The target is a DUF4138 domain-containing protein from Bacteroidales.

Target sequence: MVSLFFSPMICAQNYDSEAETVEPMDASVSEYLYVDVYGTGNVKFTMPIDKTITSQGTPVYTQIPVKYGTVPGVGILVTFSVSKYAFITTSDNQTFGISSGEQKQILIKNLSYPQITIQFQN

Starting minibinder sequence: SLSEKEKNIIKAIVETIEFVLREFGGKLPEDKKKFLRELKEKTKVTDKPEEYYEKLDRFIKENI

This is the structural model for those sequences.
Amino acid sequence: MVSLFFSPMICAQNYDSEAETVEPMDASVSEYLYVDVYGTGNVKFTMPIDKTITSQGTPVYTQIPVKYGTVPGVGILVTFSVSKYAFITTSDNQTFGISSGEQKQILIKNLSYPQITIQFQN
Amino acid sequence: SLSEKEKNIIKAIVETIEFVLREFGGKLPEDKKKFLRELKEKTKVTDKPEEYYEKLDRFIKENI
């Protein structure tokens, strides 16, 4: 008897990850920024691409293409804002809070598996 | 006339140039900073933003 977990992972990554897929020229550089959103709120990216991700309490696991946000030899430039206060963590160990309506620009220096986690507070 | 992909590329080039000038501008000679400022303005009006991305990519690899 085998349990299959198709829907949540497939749905979370299916649709939006293909919109601006660009194959990396360097095998060590990811095609995607991995984005995890917890709690209830919206995160709006303007870098690497325009994308709004909404979580309604159930965690959202998704990815966005990074080709045009990649600063070669340096990192991935990420610009975003949130609908309400959130704690942010990144795959290169940045940790900070971001206020509602604040637009934040960061550089994520982990190029092989870049990840940002947005954790909305209640 | 520009596709949504091309519009996104223009935004990405402009934001990346602004980032580079802000974070690395103190280490760049004035002629290199002028190059970036001119590239930014030309990018805003190009119908071929991928060519401008390649110019920016090369600049960063050579100077940053």

Nothing here was measured: all structures and binding effects are computational predictions.

How would you classify the predicted effect of the binder substitutions T16->V + F19->I on affinity: enhancing, neutral or detrimental?

Result: Detrimental. On the binder's first helix, T16 grazes target M47, Y68, V71 and L77, while F19 rests against target L77 and L107. The variant cannot be placed reliably and is dropped. Isoleucine may cover those leucines less well than a broad ring, though either substitution could be responsible.

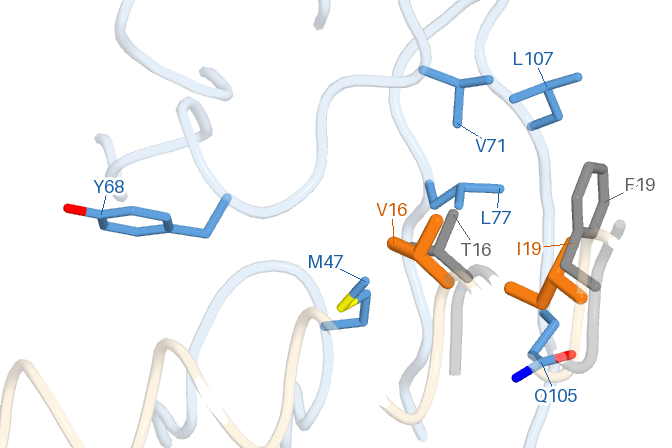
T16->V + F19->I near target M47, Y68, L77 and L107, with old side chains gray, new ones orange and target residues blue. Throughout, dashed lines are the polar contacts of just the one model drawn; a bond that most other predictions lack is treated as absent in the text.

Could you tell me whether E15->K is predicted to improve or spoil binding?

Result: It is predicted to spoil it. Binder E15 lies against target M47 and hydrogen-bonds to target T79; with lysine, no dependable binding mode emerges. Lysine reverses the charge and cannot accept a hydrogen bond, and either difference may matter.

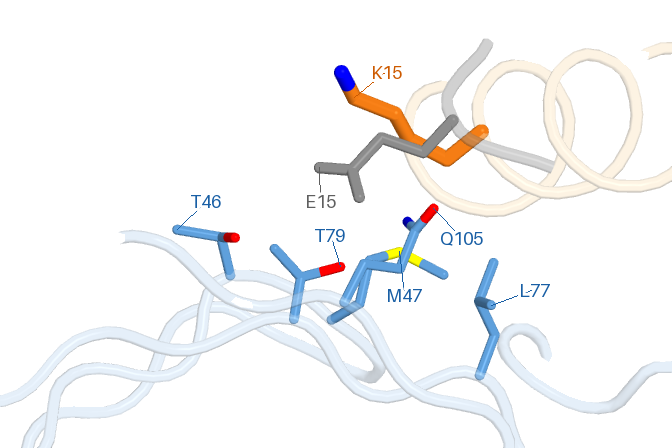
E15->K beside target M47, T79 and Q105.

Should we worry that A12->D + E15->A might wreck binding?

Result: Yes, binding is predicted to worsen. Binder A12 nestles against target M47 and Y68, where burying a charged aspartate would probably be costly. Alanine at 15 also cannot keep the hydrogen bond to target T79. Both explanations are inferences, since the variant's placement is uncertain.

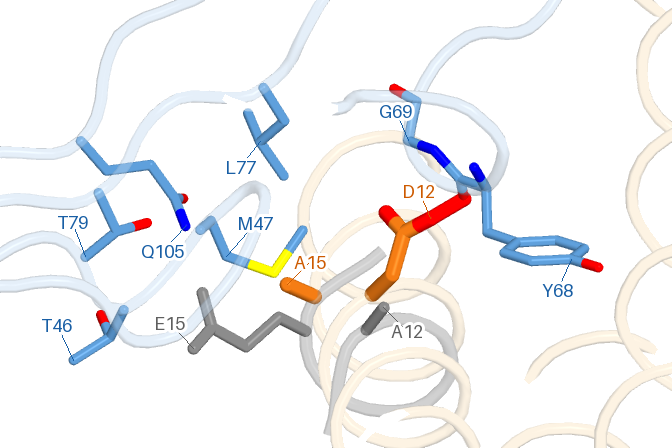
A12->D + E15->A with target M47, Y68 and T79.

Is the computed effect of A12->I + R22->E on affinity enhancing, neutral or detrimental?

Result: Detrimental. Isoleucine may be too bulky for alanine's place against target M47 and Y68, while glutamate cannot donate a hydrogen bond as binder R22 can to target Q105. No trustworthy complex is available to separate these possibilities.

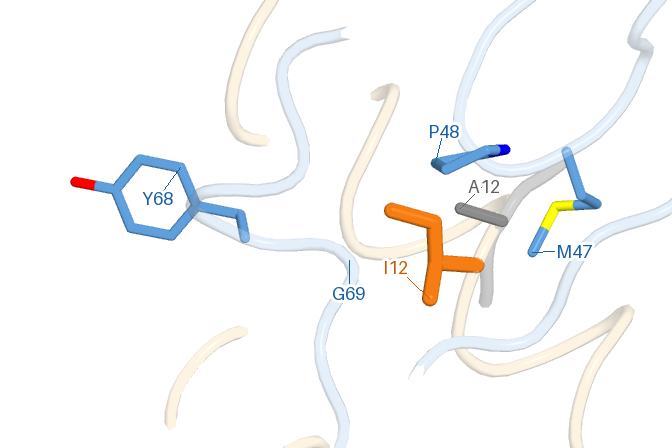
A12->I among target M47, P48, Y68 and G69.

Would you expect I9->L + F19->I to improve binding or spoil it?

Result: The prediction is that it spoils it. Binder I9 leans on target Y68, and F19 on target L77 and L107; where their replacements sit is unresolved. F19->I has now appeared in two setbacks, which suggests the ring is useful, but each time it had company.

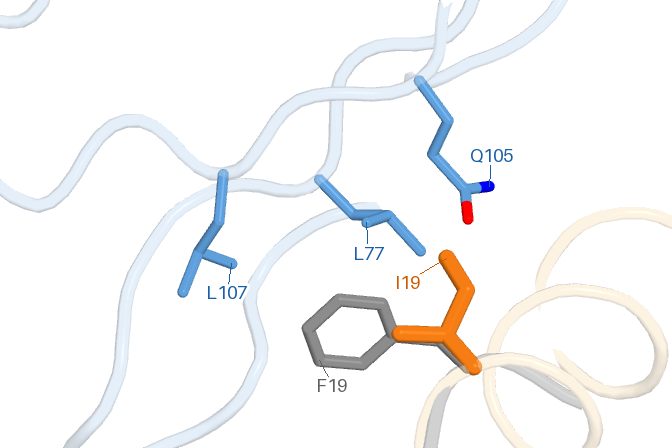
F19->I near target L77, Q105 and L107, with the variant laid onto the earlier design's pose.

Is there reason to fear that E15->D + F19->G will harm binding?

Result: Yes, weaker binding is predicted, with no well-defined complex. The shorter aspartate may not reach target T79. Glycine removes the side chain covering target L77 and L107, and it also tends to loosen helices.

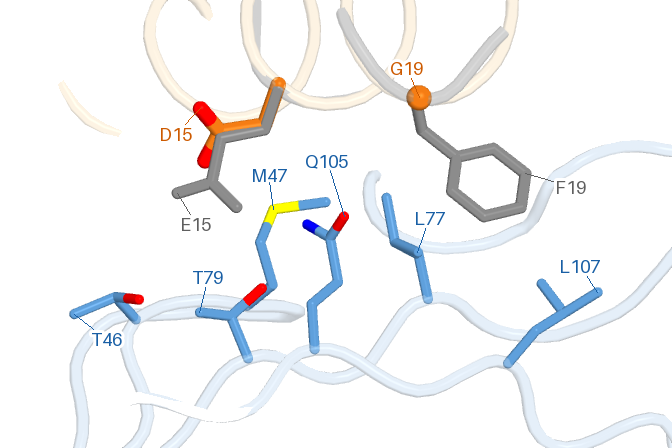
E15->D + F19->G near target M47, L77, T79 and L107, with the variant superimposed on the earlier design's pose.

Enhancing, neutral or detrimental: what does E15->R + I64->M do to predicted affinity?

Result: It is detrimental, so the starting design remains the parent sequence. Binder I64, at the chain's end, only brushes target V74, whereas E15 engages target M47 and T79. The new contacts are uncertain, but the earlier lysine result makes a positive charge at 15 the likelier cause.

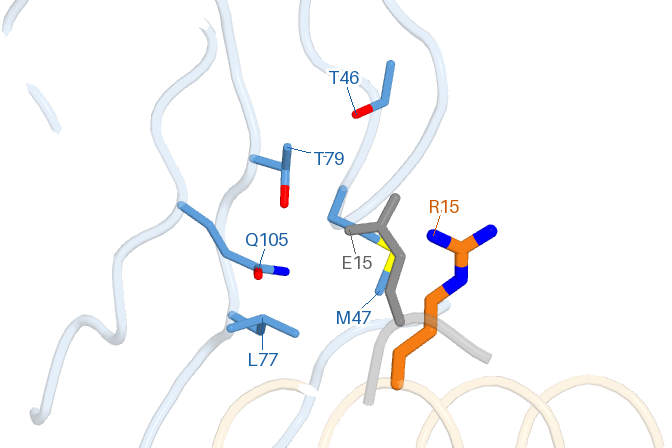
E15->R facing target M47, T79 and Q105.

Can you say whether D57->Q is likely to improve or spoil binding?

Result: It is predicted to improve it greatly. On the binder's third helix, D57 hardly reaches target P72. Glutamine settles against that proline and hydrogen-bonds to the backbone of target T70, plausibly because it is longer, uncharged and able to donate a hydrogen bond. Elsewhere, binder E50 gains a salt bridge to target K67, along with a hydrogen bond and close contact with target Y68. This variant becomes the parent sequence.

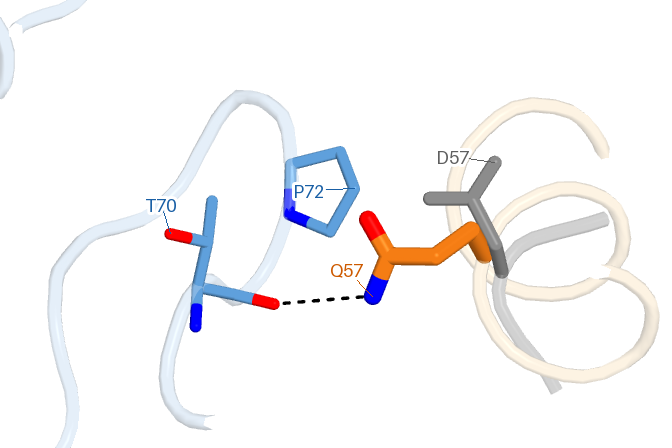
D57->Q alongside target T70 and P72.

Should we be concerned that T16->I + Y53->F might damage binding?

Result: No, it is predicted to enhance it. Where binder T16 made only glancing contacts, isoleucine fits against target M47 and G69, a likely match for its greater nonpolar bulk. Binder F53 gives up tyrosine's hydrogen bond to the target K67 backbone but keeps a ring against K67 and Y68. Binder K5 also comes to rest on target Y68. Neither substitution can be credited alone, and both enter the parent sequence.

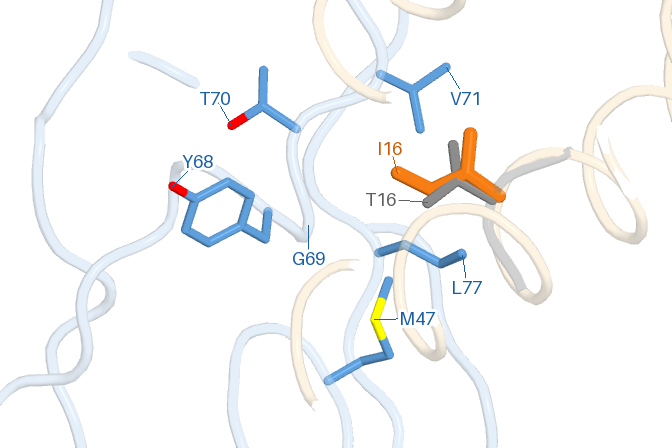
T16->I surrounded by target M47, Y68, G69 and V71.

How would you class the modelled effect of binder E50->D on affinity: enhancing, neutral or detrimental?

Result: Neutral. In the current parent sequence, E50 only skims target Y68. Aspartate hydrogen-bonds to that tyrosine, but binder K5 loses its contact with it, so gain and loss may cancel. The substitution is not kept.

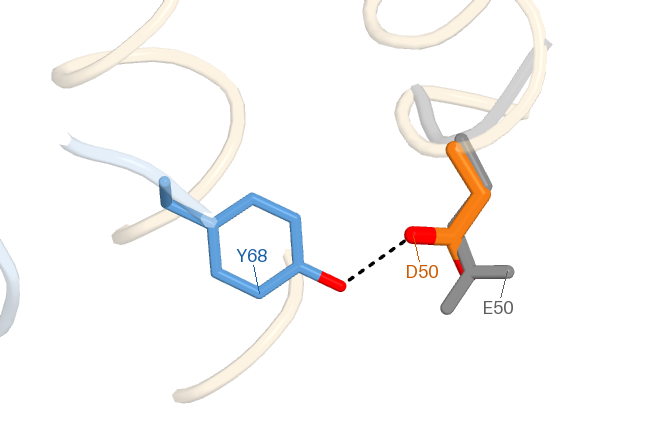
Binder E50->D next to target Y68.

Would you say K11->R + F53->L tends to improve or spoil predicted binding?

Result: It spoils it badly in the prediction, and the pair is discarded. Binder R11 preserves the salt bridge to target D50, and L53 still meets target K67 and Y68. Binder Q57 even gains a hydrogen bond to the target K67 backbone, but binder K5 and K61 lose their respective contacts with target Y68 and P72. Perhaps leucine seats the binder differently from a flat ring, although the contacts do not fully explain so large a drop.

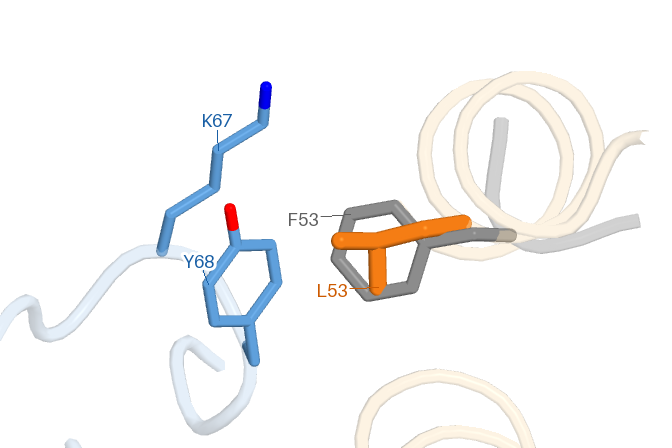
F53->L against target K67 and Y68.

Need we worry that N8->H + K11->R could undermine binding?

Result: No, stronger binding is predicted, and both substitutions join the parent sequence. Binder N8 hydrogen-bonded to the backbone of target D50; histidine bonds instead to the backbone of target P48 and lies against I49. Binder R11 maintains the salt bridge to target D50. The new contacts point to histidine, without isolating it. Since arginine is tolerated here, F53->L looks the likelier culprit in the previous step.

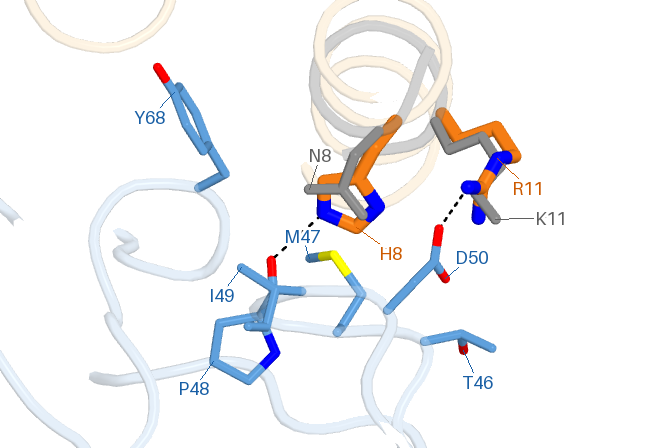
N8->H + K11->R by target P48, I49 and D50.

Which describes the predicted effect of R11->H + E15->M on affinity: enhancing, neutral or detrimental?

Result: Neutral, and the parent sequence stands. The binder loses R11's salt bridge to target D50 and E15's hydrogen bonds to target T79 and Q105, while both new side chains lie against target M47. Nonpolar contact may make up the difference, so those polar bonds appear replaceable.

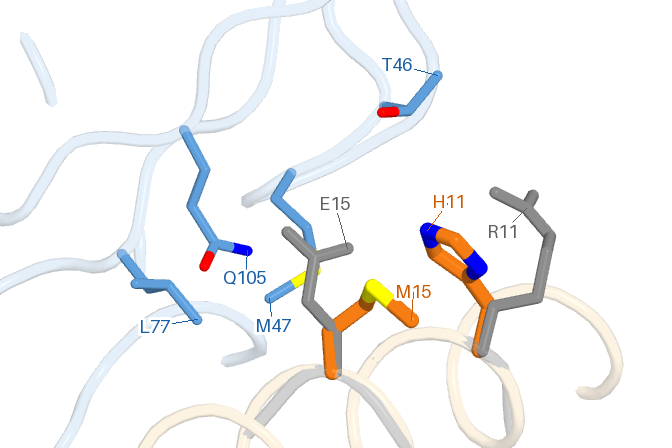
R11->H + E15->M near target T46, M47, L77 and Q105, with the old binder laid onto the new pose.

Could you judge whether A12->L + R22->Y is expected to improve or spoil binding?

Result: It is expected to spoil it severely, and the variant finds no convincing position on the target. Leucine may crowd target M47 and Y68, and tyrosine may not reproduce binder R22's hydrogen bond to target Q105. Every larger residue tried at 12 has accompanied a loss, though never as a lone substitution.

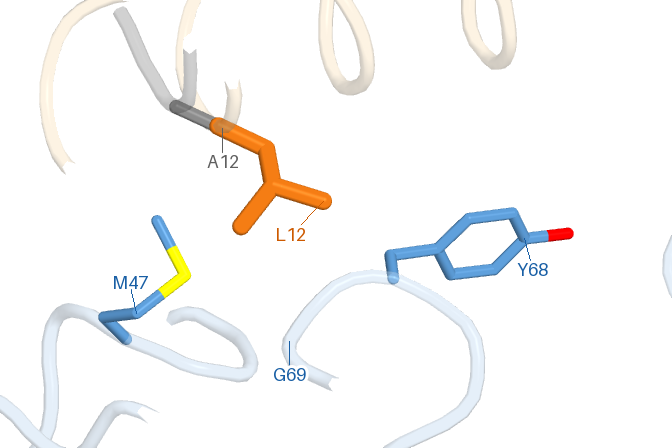
A12->L beside target M47, Y68 and G69.

Should K5->Y + I60->F make us nervous about binding?

Result: Yes, binding is predicted to weaken, so neither substitution is kept. Binder Y5 stays against target Y68 and adds a hydrogen bond to it, while F60 contacts target V71 and P72 as isoleucine did. These contacts do not explain the loss, a reminder that an extra bond need not mean a better fit.

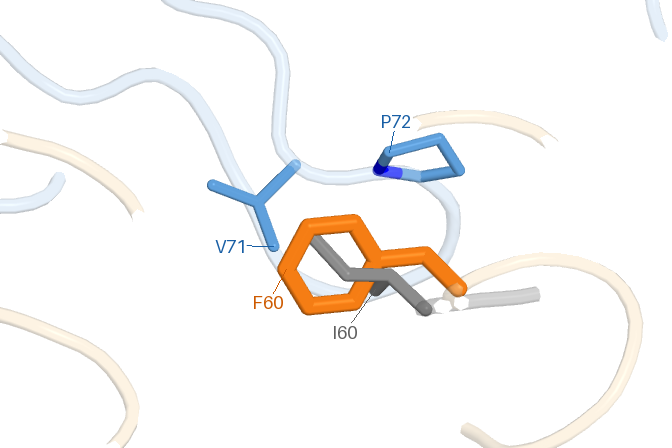
I60->F at target V71 and P72.

Would you call R11->K + Q57->H enhancing, neutral or detrimental for computed affinity?

Result: Neutral, leaving the parent sequence unchanged. Lysine retains the salt bridge to target D50. Histidine preserves glutamine's hydrogen bond to the target T70 backbone and its contact with P72, and also presses against T70. Each replacement seems able to do its predecessor's job.

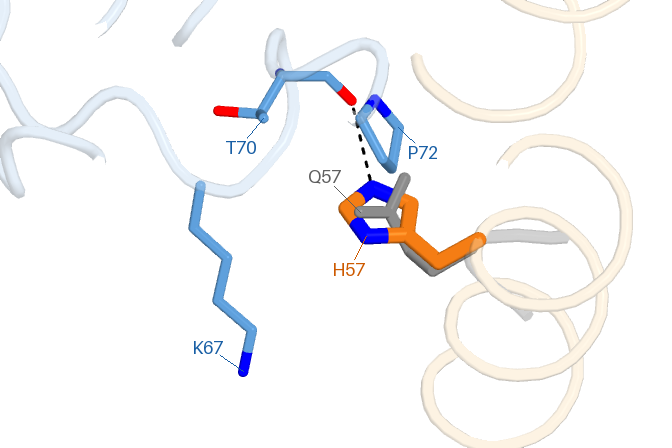
Q57->H with target K67, T70 and P72.

Can you tell me whether H8->P + I60->R should improve or spoil binding?

Result: It is predicted to spoil it by a wide margin, leaving no credible bound arrangement. Proline cannot supply histidine's hydrogen bond to target P48 and may kink the binder's first helix. Arginine brings a charge to the spot where binder I60 met nonpolar target V71 and P72. Either could account for the loss.

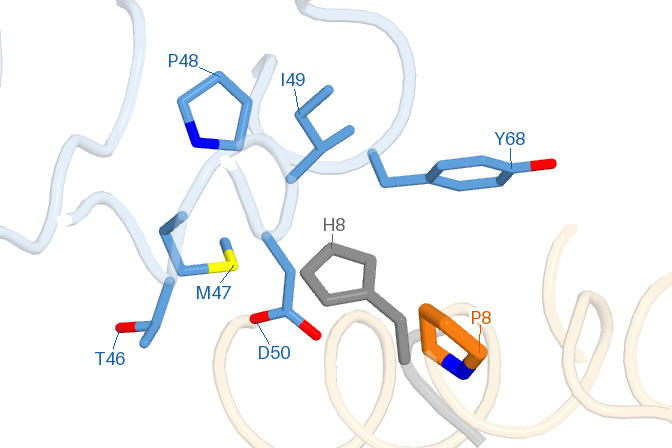
H8->P near target P48, I49 and D50.

The best design overall carries N8->H + K11->R + T16->I + Y53->F + D57->Q and is predicted to bind far better than the starting design.

Final sequence: SLSEKEKHIIRAIVEIIEFVLREFGGKLPEDKKKFLRELKEKTKVTDKPEEYFEKLQRFIKENI

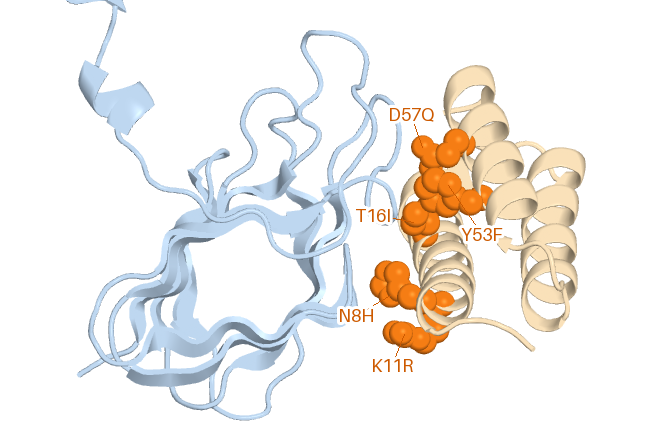
The whole final complex, with the target pale blue, the binder pale orange and side chains that differ from the start as orange spheres.

What, then, does this target want from a binder? The predictions favor two helices covering a largely nonpolar surface, with hydrogen bonds to the target's exposed backbone. On the binder's first helix, they favor a small alanine at 12 against target M47 and Y68, isoleucines at 9 and 16 over the same patch, and phenylalanine at 19 over target V71, L77 and L107. Around these, histidine at 8 reaches target P48 and I49, lysine or arginine at 11 pairs with target D50, and arginine at 22 bonds to target Q105. Position 15 suits glutamate, or methionine when paired with histidine at 11.

On the third helix, the clearest predicted gain comes from glutamine at 57, which bonds to the target T70 backbone beside P72; histidine appears able to substitute. The predictions also favor an aromatic ring at 53 against target K67 and Y68, and isoleucine at 60 against target V71 and P72. They disfavor a positive charge at 15. With less certainty, because those substitutions came in pairs, they also disfavor bulk or charge at 12 and 60, losing the rings at 19 and 53, and glycine or proline within the first helix.